The target is a PAS domain S-box-containing protein from Catenuloplanes indicus.

Target sequence: MAAAVMLPAGLSGADAETWLHEAPFGLLAQDDAADPRFVYANRTAQWLFGYDREEFTGLPSRLSAAAADRTARAEFLESVRRNGFVRGYRGLRVTREGRPFWTEDVTVWNLEAGQAALIPRWTDA

Starting minibinder sequence: MTEEEKEKLENKYLKLFIELMGLYLQALLEGKITEEEFERVMKVMGKALEILEKGDEEEMKEFIKKMKEAIREVKEKYFNQ

A model of the two together, with the target as the first chain:
């Protein structure tokens, strides 16, 4: 849906071309430890959450969810572990600097040793 | 196409999409492809996601064929299947 693709405010033609050549979704992966940690974040996710690759790697993934949402998120991820994958998830997330935002229509699925999330849209909180 | 048939097609499409994404991500994490190669894959998969969001039956059916072939090739090349 073209209306769901967002360009950051102030993009010029050159900046827009760079943006269009990057993936138009966030992609995250976490391990299957008791307190799962991120093992991968694509460039879009890095920009969206405000962490670079080094900062993301090893970060407890629960810290990227707003504190009030962490219990609901944990229950959701457990349901994904049982059922294989779920689409349509909406989560209240938080950037490195503490700014809340929504991830919309997220698909989460099981990896061999962890889980991955694909974030096609996000909105301000 | 009925609403039920559309949902079934979209679910089939999404399952192939996440399988293919998972294979490429696993290859990256195992060091079998570079981050630069993975970023090129991500651009192609972005197009695949646009096709799903648009919901066009013919485009989805065509890209399903491409994803099935890519899954076979990735498994053969990186996972010895």
């Amino acid at each position: 849906m073209a209306a769901a693709v967002m360009l950051p405010a102030g993009l010029s033609g050159a900046d827009a071309e760079t943006w269009l050549h990057e993936a138009p979704f966030g992609l995250l992966a976490q391990d299957d430890a008791a307190d799962p940690r991120f093992v991968y974040a694509n460039r879009t996710a890095q920009w969206l959450f405000g962490y670079d690759r080094e900062e993301f790697t090893g970060l407890p993934s629960r810290l990227s969810a707003a504190a009030a949402d962490r219990t609901a998120r944990a229950e959701f991820l457990e349901s994904v572990r049982r059922n294989g994958f779920v689409r349509g998830y909406r989560g209240l997330r938080v950037t490195r600097e503490g700014r809340p935002f929504w991830t919309e229509d997220v698909t989460v699925w099981n990896l061999e040793a962890g889980q991955a999330a694909l974030i096609p849209r996000w909105t301000d909180a | 196409m009925t609403e039920e048939e559309k949902e079934k097609l979209e679910n089939k499409y999404l399952k192939l999409f996440i399988e293919l994404m998972g294979l490429y991500l696993q290859a990256l994490l195992e060091g079998k492809i570079t981050e630069e190669e993975f970023e090129r894959v991500m651009k192609v998969m972005g197009k695949a996601l646009e096709i799903l969001e648009k919901g066009d039956e013919e485009e989805m059916k065509e890209f399903i064929k491409k994803m099935k072939e890519a899954i076979r090739e990735v498994k053969e090349k990186y996972f010895n299947q």

All structures and binding effects here are computed predictions, not experimental findings.

Relative to the starting binder, is the M42->S variant a tighter or a looser binder of the target?

Prediction: Neither; the expected affinity is about the same. M42, on the binder's second helix, lies against target F25, L27 and N42, whereas the short serine only grazes F25. Giving up these contacts costs little, which suggests that methionine contributes little here. The starting design remains the running best.

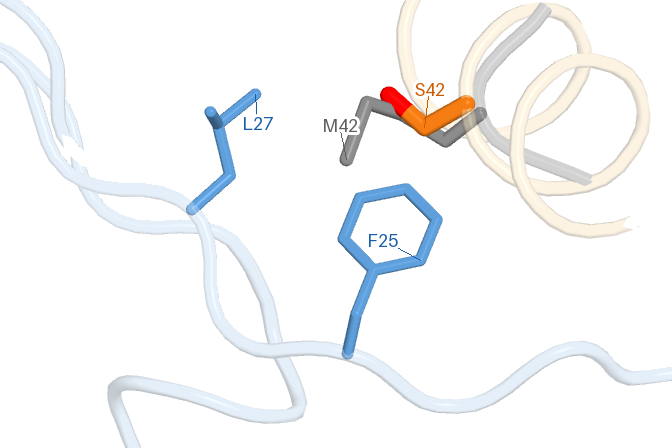
M42->S near target F25 and L27, with the old binder laid onto the new pose, the old side chain gray, the new one orange and target residues blue. These views use one predicted model apiece and draw its polar contacts as dashes; the text counts only contacts that most of the models share.

Is the interaction with the target likely to be reinforced by I18->L?

Prediction: Yes, it is predicted to be reinforced. On the binder's first helix, I18 rests against target F85 and W109. Leucine keeps both, reaches target T107 and gains a backbone hydrogen bond with W109 as the pose shifts. The side chains are the same size, but leucine branches farther from the backbone, which may let the helix settle better against the target's strands. This design becomes the running best.

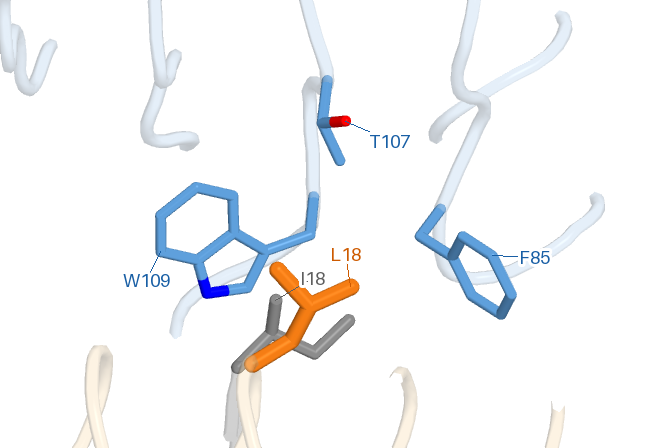
I18->L beside target F85, T107 and W109.

Before M21->W + L49->A goes on an order sheet, does it hurt binding to the target?

Prediction: Yes, predicted binding suffers greatly. Binder M21 contacts target F25, L27 and W109, and binder L49, on the second helix, meets target L118. The variant cannot be placed reliably on the target. Tryptophan may crowd one hydrophobic site while alanine leaves a gap at the other, but their effects cannot be separated. Neither edit is kept.

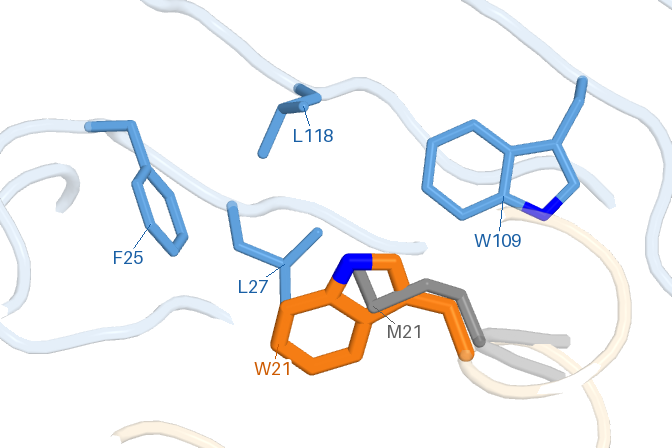
M21->W with target F25, L27, W109 and L118.

What does G22->Y do to the binding of the binder?

Prediction: It severely impairs modelled binding. G22, on the binder's first helix, just brushes target W109 and L111, and with tyrosine no dependable pose emerges. Having no side chain, glycine probably allows a close approach that an aromatic ring would block. G22 stays.

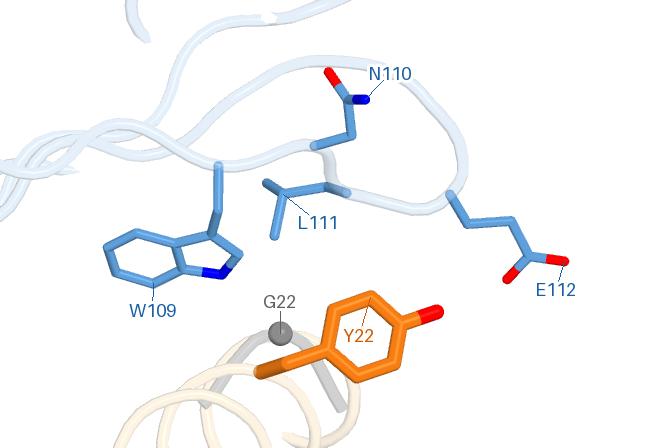
G22->Y next to target W109, N110, L111 and E112.

Suppose L28->P were present. Would this become a poorer binder of the target?

Prediction: Yes, a much poorer one is expected. Binder L28 leans on target Y40, while the proline variant has no well-defined placement. Proline lacks the backbone NH needed for helical hydrogen bonding, so it may distort the first helix as well as remove a hydrophobic contact. The edit is dropped.

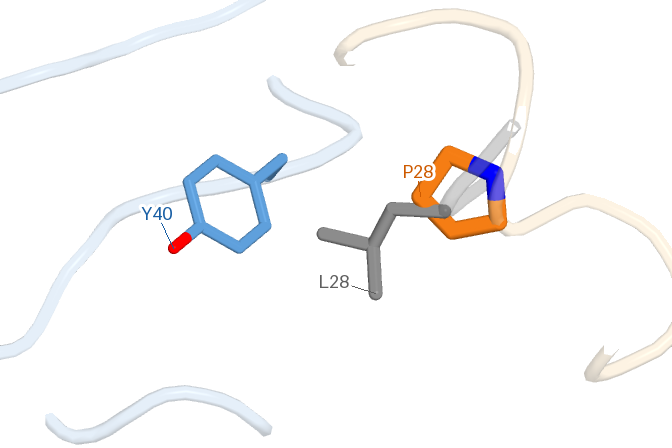
L28->P near target Y40, with the variant laid onto the earlier design's pose.

Would L25->V + L49->A tighten or loosen the grip on the target?

Prediction: Loosen the modelled grip, by a wide margin. L25, on the binder's first helix, sits among target A29, Y40 and L111, and binder L49 touches target L118. With both shortened, the pose becomes uncertain, plausibly because too little hydrophobic surface meets the target. L49->A is common to both this setback and the one with M21->W, but neither isolates it. Both leucines stay.

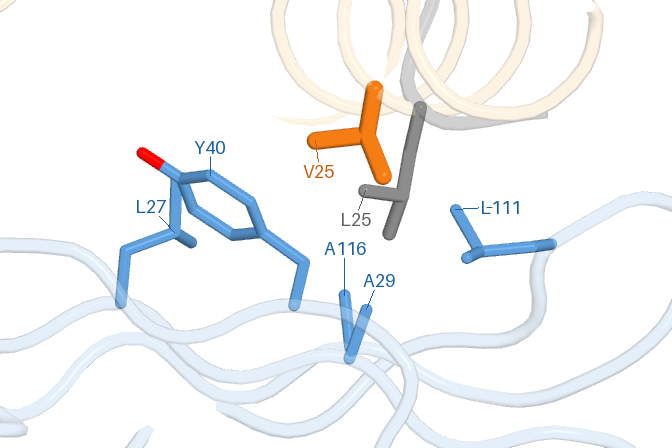
L25->V among target L27, A29, Y40, L111 and A116.

Relative to the running best, is the L18->M + L29->I variant a tighter or a looser binder?

Prediction: Looser, as computed. Binder M18 retains leucine's contacts with target F85, T107 and W109, including the backbone hydrogen bond. Farther along the first helix, I29 touches target V39 as L29 does. The pose shifts, however: binder M42 and K47 gain contact with target N42 and W19, respectively, while binder L25 loses target L111. That loss may matter, though the contacts give no clear explanation. Neither edit is carried forward.

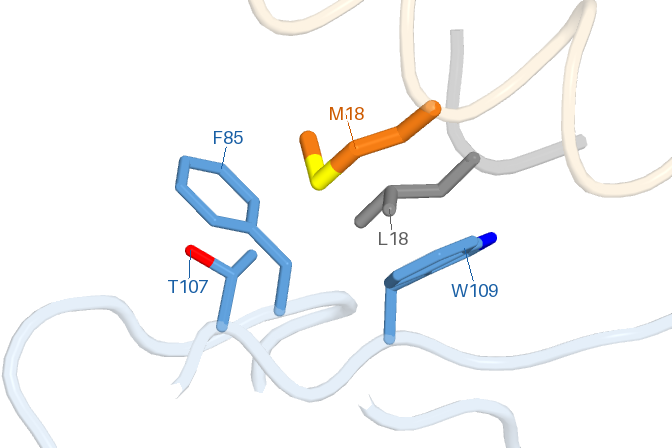
L18->M beside target F85, T107 and W109.

Is L29->F + F38->W likely to reinforce the interaction?

Prediction: No, it is expected to undermine it. Binder F29 keeps leucine's contact with target V39 and adds Y40. On the binder's second helix, F38 lies against target L27 and Y40; tryptophan stays on Y40 and hydrogen-bonds to it, but loses L27. The pose shifts, perhaps because the larger side chains fit less comfortably around Y40. The running best is unchanged.

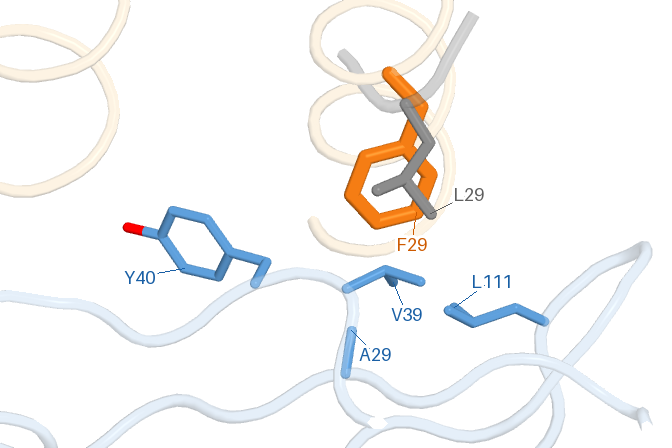
L29->F with target A29, V39, Y40 and L111.

Would ordering the binder with M21->K + L25->F hurt its binding?

Prediction: Yes, computed binding suffers badly. Binder M21 normally nestles against target F25, L27 and W109, and binder L25 against target A29, Y40 and L111. The variant yields no trustworthy pose. Burying lysine's charge among nonpolar residues is a plausible cause, and phenylalanine's bulk could add to it. Both edits are set aside.

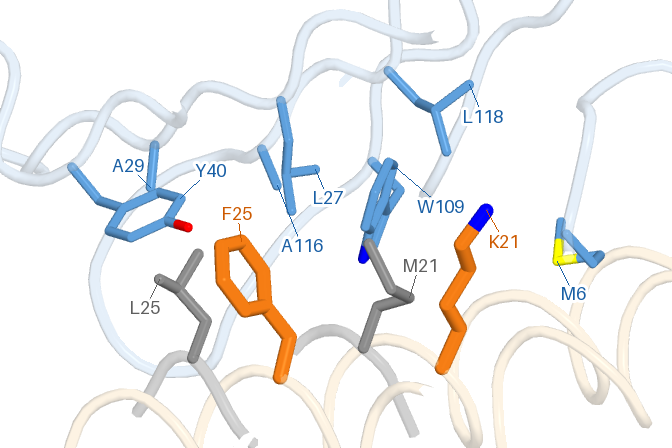
M21->K + L25->F amid target L27, A29, Y40, W109 and L118.

What does E37->Q + M42->E do to binding?

Prediction: It greatly enhances predicted binding. Both edits lie on the binder's second helix. E37 has no lasting target contact, whereas Q37 meets target V5. In the running best, binder M42 touches only target F25; glutamate lies against F25, L27 and N42 and hydrogen-bonds to target Y40 and N42. Its carbon stem seems to suit the hydrophobic patch while its carboxylate accepts hydrogen bonds at the edge.

The pose also shifts, with binder Y24 gaining a hydrogen bond to the backbone of target M6, and binder E39 a salt bridge with target R43. Neither edit can be credited alone. Both join L18 in the new running best.

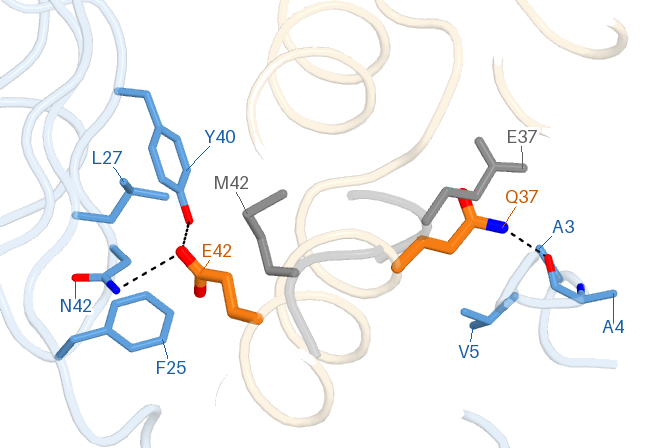
E37->Q + M42->E with target V5, F25, L27, Y40 and N42.

Suppose K43->R were present. Would this become a poorer binder?

Prediction: No, it is modelled as about as good as before. K43, on the binder's second helix, rests on target W19 and hydrogen-bonds to its backbone. Arginine, also long and positively charged, does the same, so the two appear interchangeable. K43 is retained.

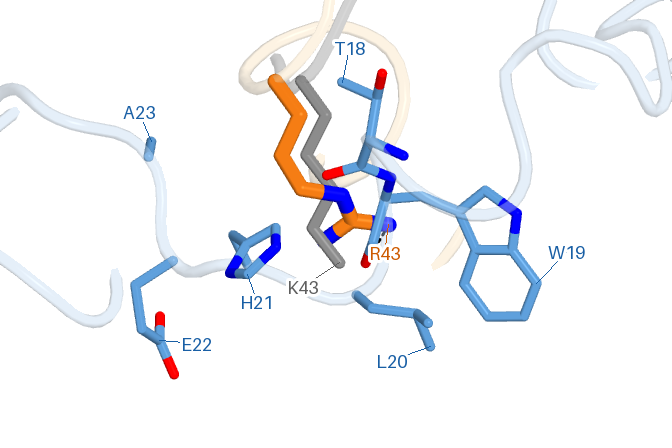
K43->R alongside target T18, W19, L20 and H21.

Would L28->V + V74->L tighten or loosen the hold on the target?

Prediction: It is expected to loosen it sharply. Binder L28 contacts target Y40, and V74, on the binder's third helix, contacts target M6. Neither replacement keeps a consistent contact, and the binder adopts a different pose. Valine is shorter and less suited to helices than leucine, so with the proline result this points toward position 28, although V74->L may contribute. Both edits are discarded.

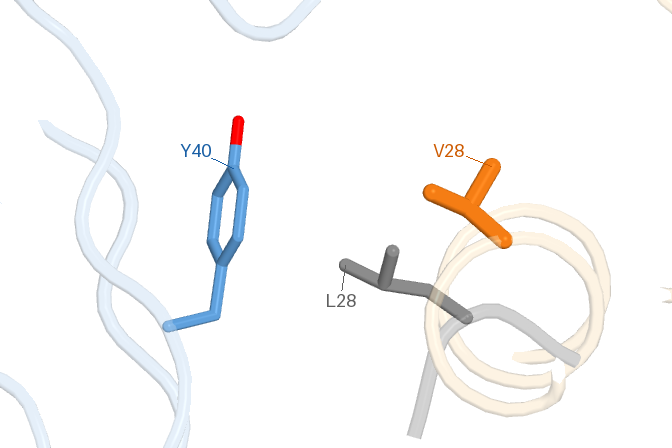
L28->V near target Y40.

Compared with the running best, does the Y78->H variant bind more tightly or more loosely?

Prediction: Neither; computed affinity roughly matches. Y78, on the binder's third helix, only skims target M6, and histidine makes no sustained contact. The hydrogen bond from binder Y24 to the backbone of target M6 also disappears, suggesting that it is dispensable. The running best keeps Y78.

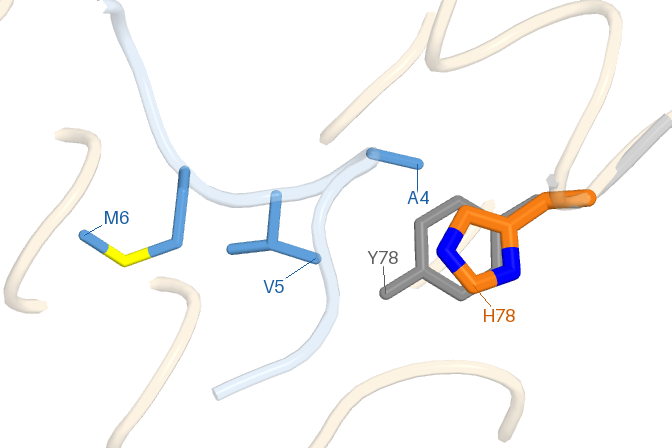
Y78->H near target A4, V5 and M6.

Is the interaction likely to be reinforced by A70->G?

Prediction: No, the modelled interaction is left much as it is. A70, on the binder's third helix, has no regular partner on the target, and glycine only brushes target P8. The position seems too peripheral for the loss of a methyl group to matter. The edit is not adopted.

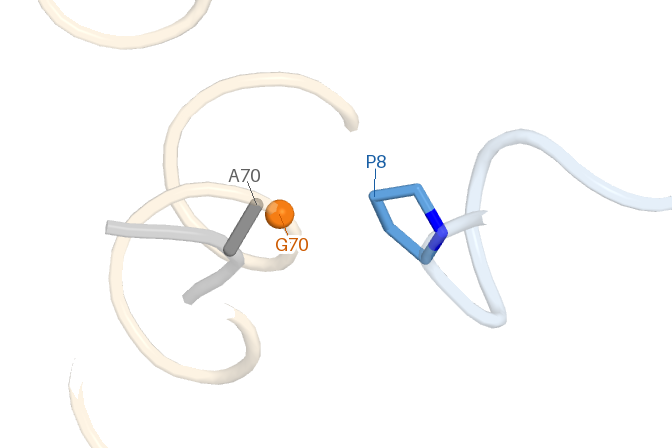
A70->G near target P8.

Before V74->I goes into an order, does it hurt binding?

Prediction: No, it is predicted to be essentially neutral. Binder V74 touches target M6, while isoleucine makes no persistent contact, and binder L49 also loses touch with target F25. Neither contact appears essential, which adds to the suspicion that L28->V drives the loss in L28->V + V74->L. V74 stays.

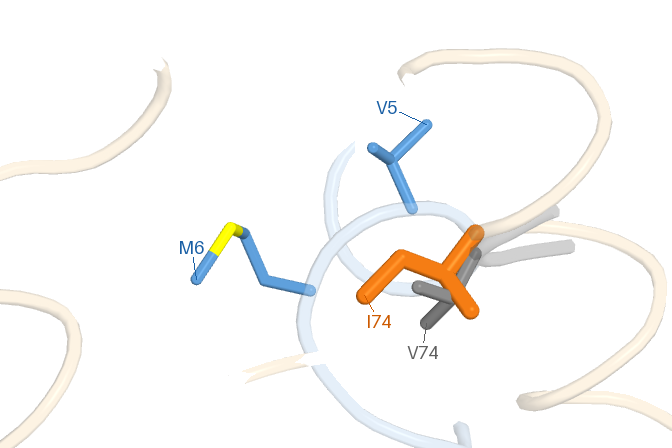
V74->I beside target V5 and M6.

What does M45->F + E53->M do to binding?

Prediction: It impairs computed binding. On the binder's second helix, M45 scarcely reaches target F25, and phenylalanine makes fuller contact with it. Binder E53, however, forms a salt bridge with target R121, and the uncharged methionine finds no partner. The lost charge pair may outweigh the aromatic contact, or the ring may itself fit poorly. Neither edit is kept.

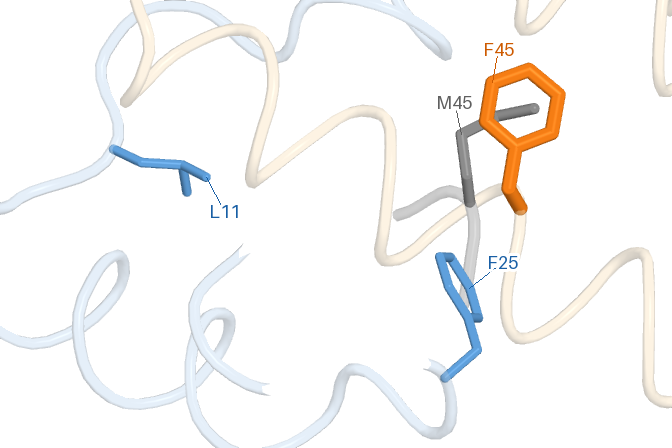
M45->F with target L11 and F25.

Suppose L25->F + E73->D were present. Would the binder be a poorer one?

Prediction: Yes, a poorer one is predicted. Phenylalanine at binder position 25 keeps leucine's contacts with target Y40 and L111 and adds A29, but binder M21 loses target F25. On the binder's third helix, E73 only grazes target M6, and the shorter aspartate has no stable contact. The ring may disturb neighboring packing, though it is not tested alone. The milder loss than with M21->K + L25->F hints that lysine does harm of its own, but those designs have different parents. The edits are left out.

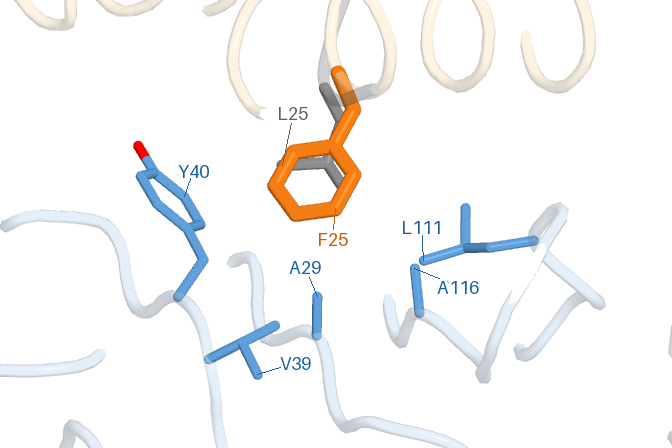
L25->F among target A29, V39, Y40, L111 and A116.

The best design overall carries I18->L + E37->Q + M42->E. It is predicted to bind far better than the starting design, with a confidently modelled interface.

Final sequence: MTEEEKEKLENKYLKLFLELMGLYLQALLEGKITEEQFERVEKVMGKALEILEKGDEEEMKEFIKKMKEAIREVKEKYFNQ

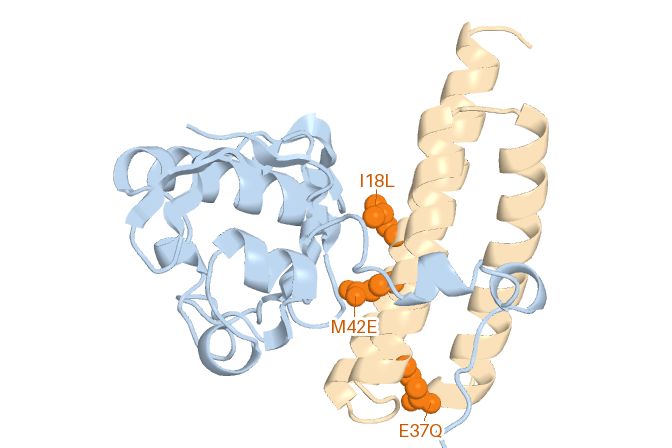
The final complex, with the target pale blue, the binder pale orange and side chains that differ from the start as orange spheres.

Against this target, the predictions favor a closely fitted hydrophobic face on the binder's first helix: leucine at 18 for target F85, T107 and W109, methionine at 21 for target F25 and W109, tiny glycine at 22, and leucines at 25, 28 and 29 around target V39, Y40 and L111.

On the second helix, they favor binder Q37 and E42 together, with the glutamate hydrogen-bonding to target Y40 and N42. Binder F38 and L49 extend the hydrophobic face, acidic E35, E39 and E53 pair with target R53, R43 and R121, respectively, and lysine or arginine at 43 serves target W19. The third helix tolerates the single edits tried at 70, 74 and 78 without gaining from them.

The predictions most directly disfavor a large ring at binder position 22 and proline at 28. Paired edits also caution against bulk or charge at 21, larger aromatics at 25, 29 and 38, shorter side chains at 25, 28 and 49, and removing the acid at 53, even when the variant gains contacts.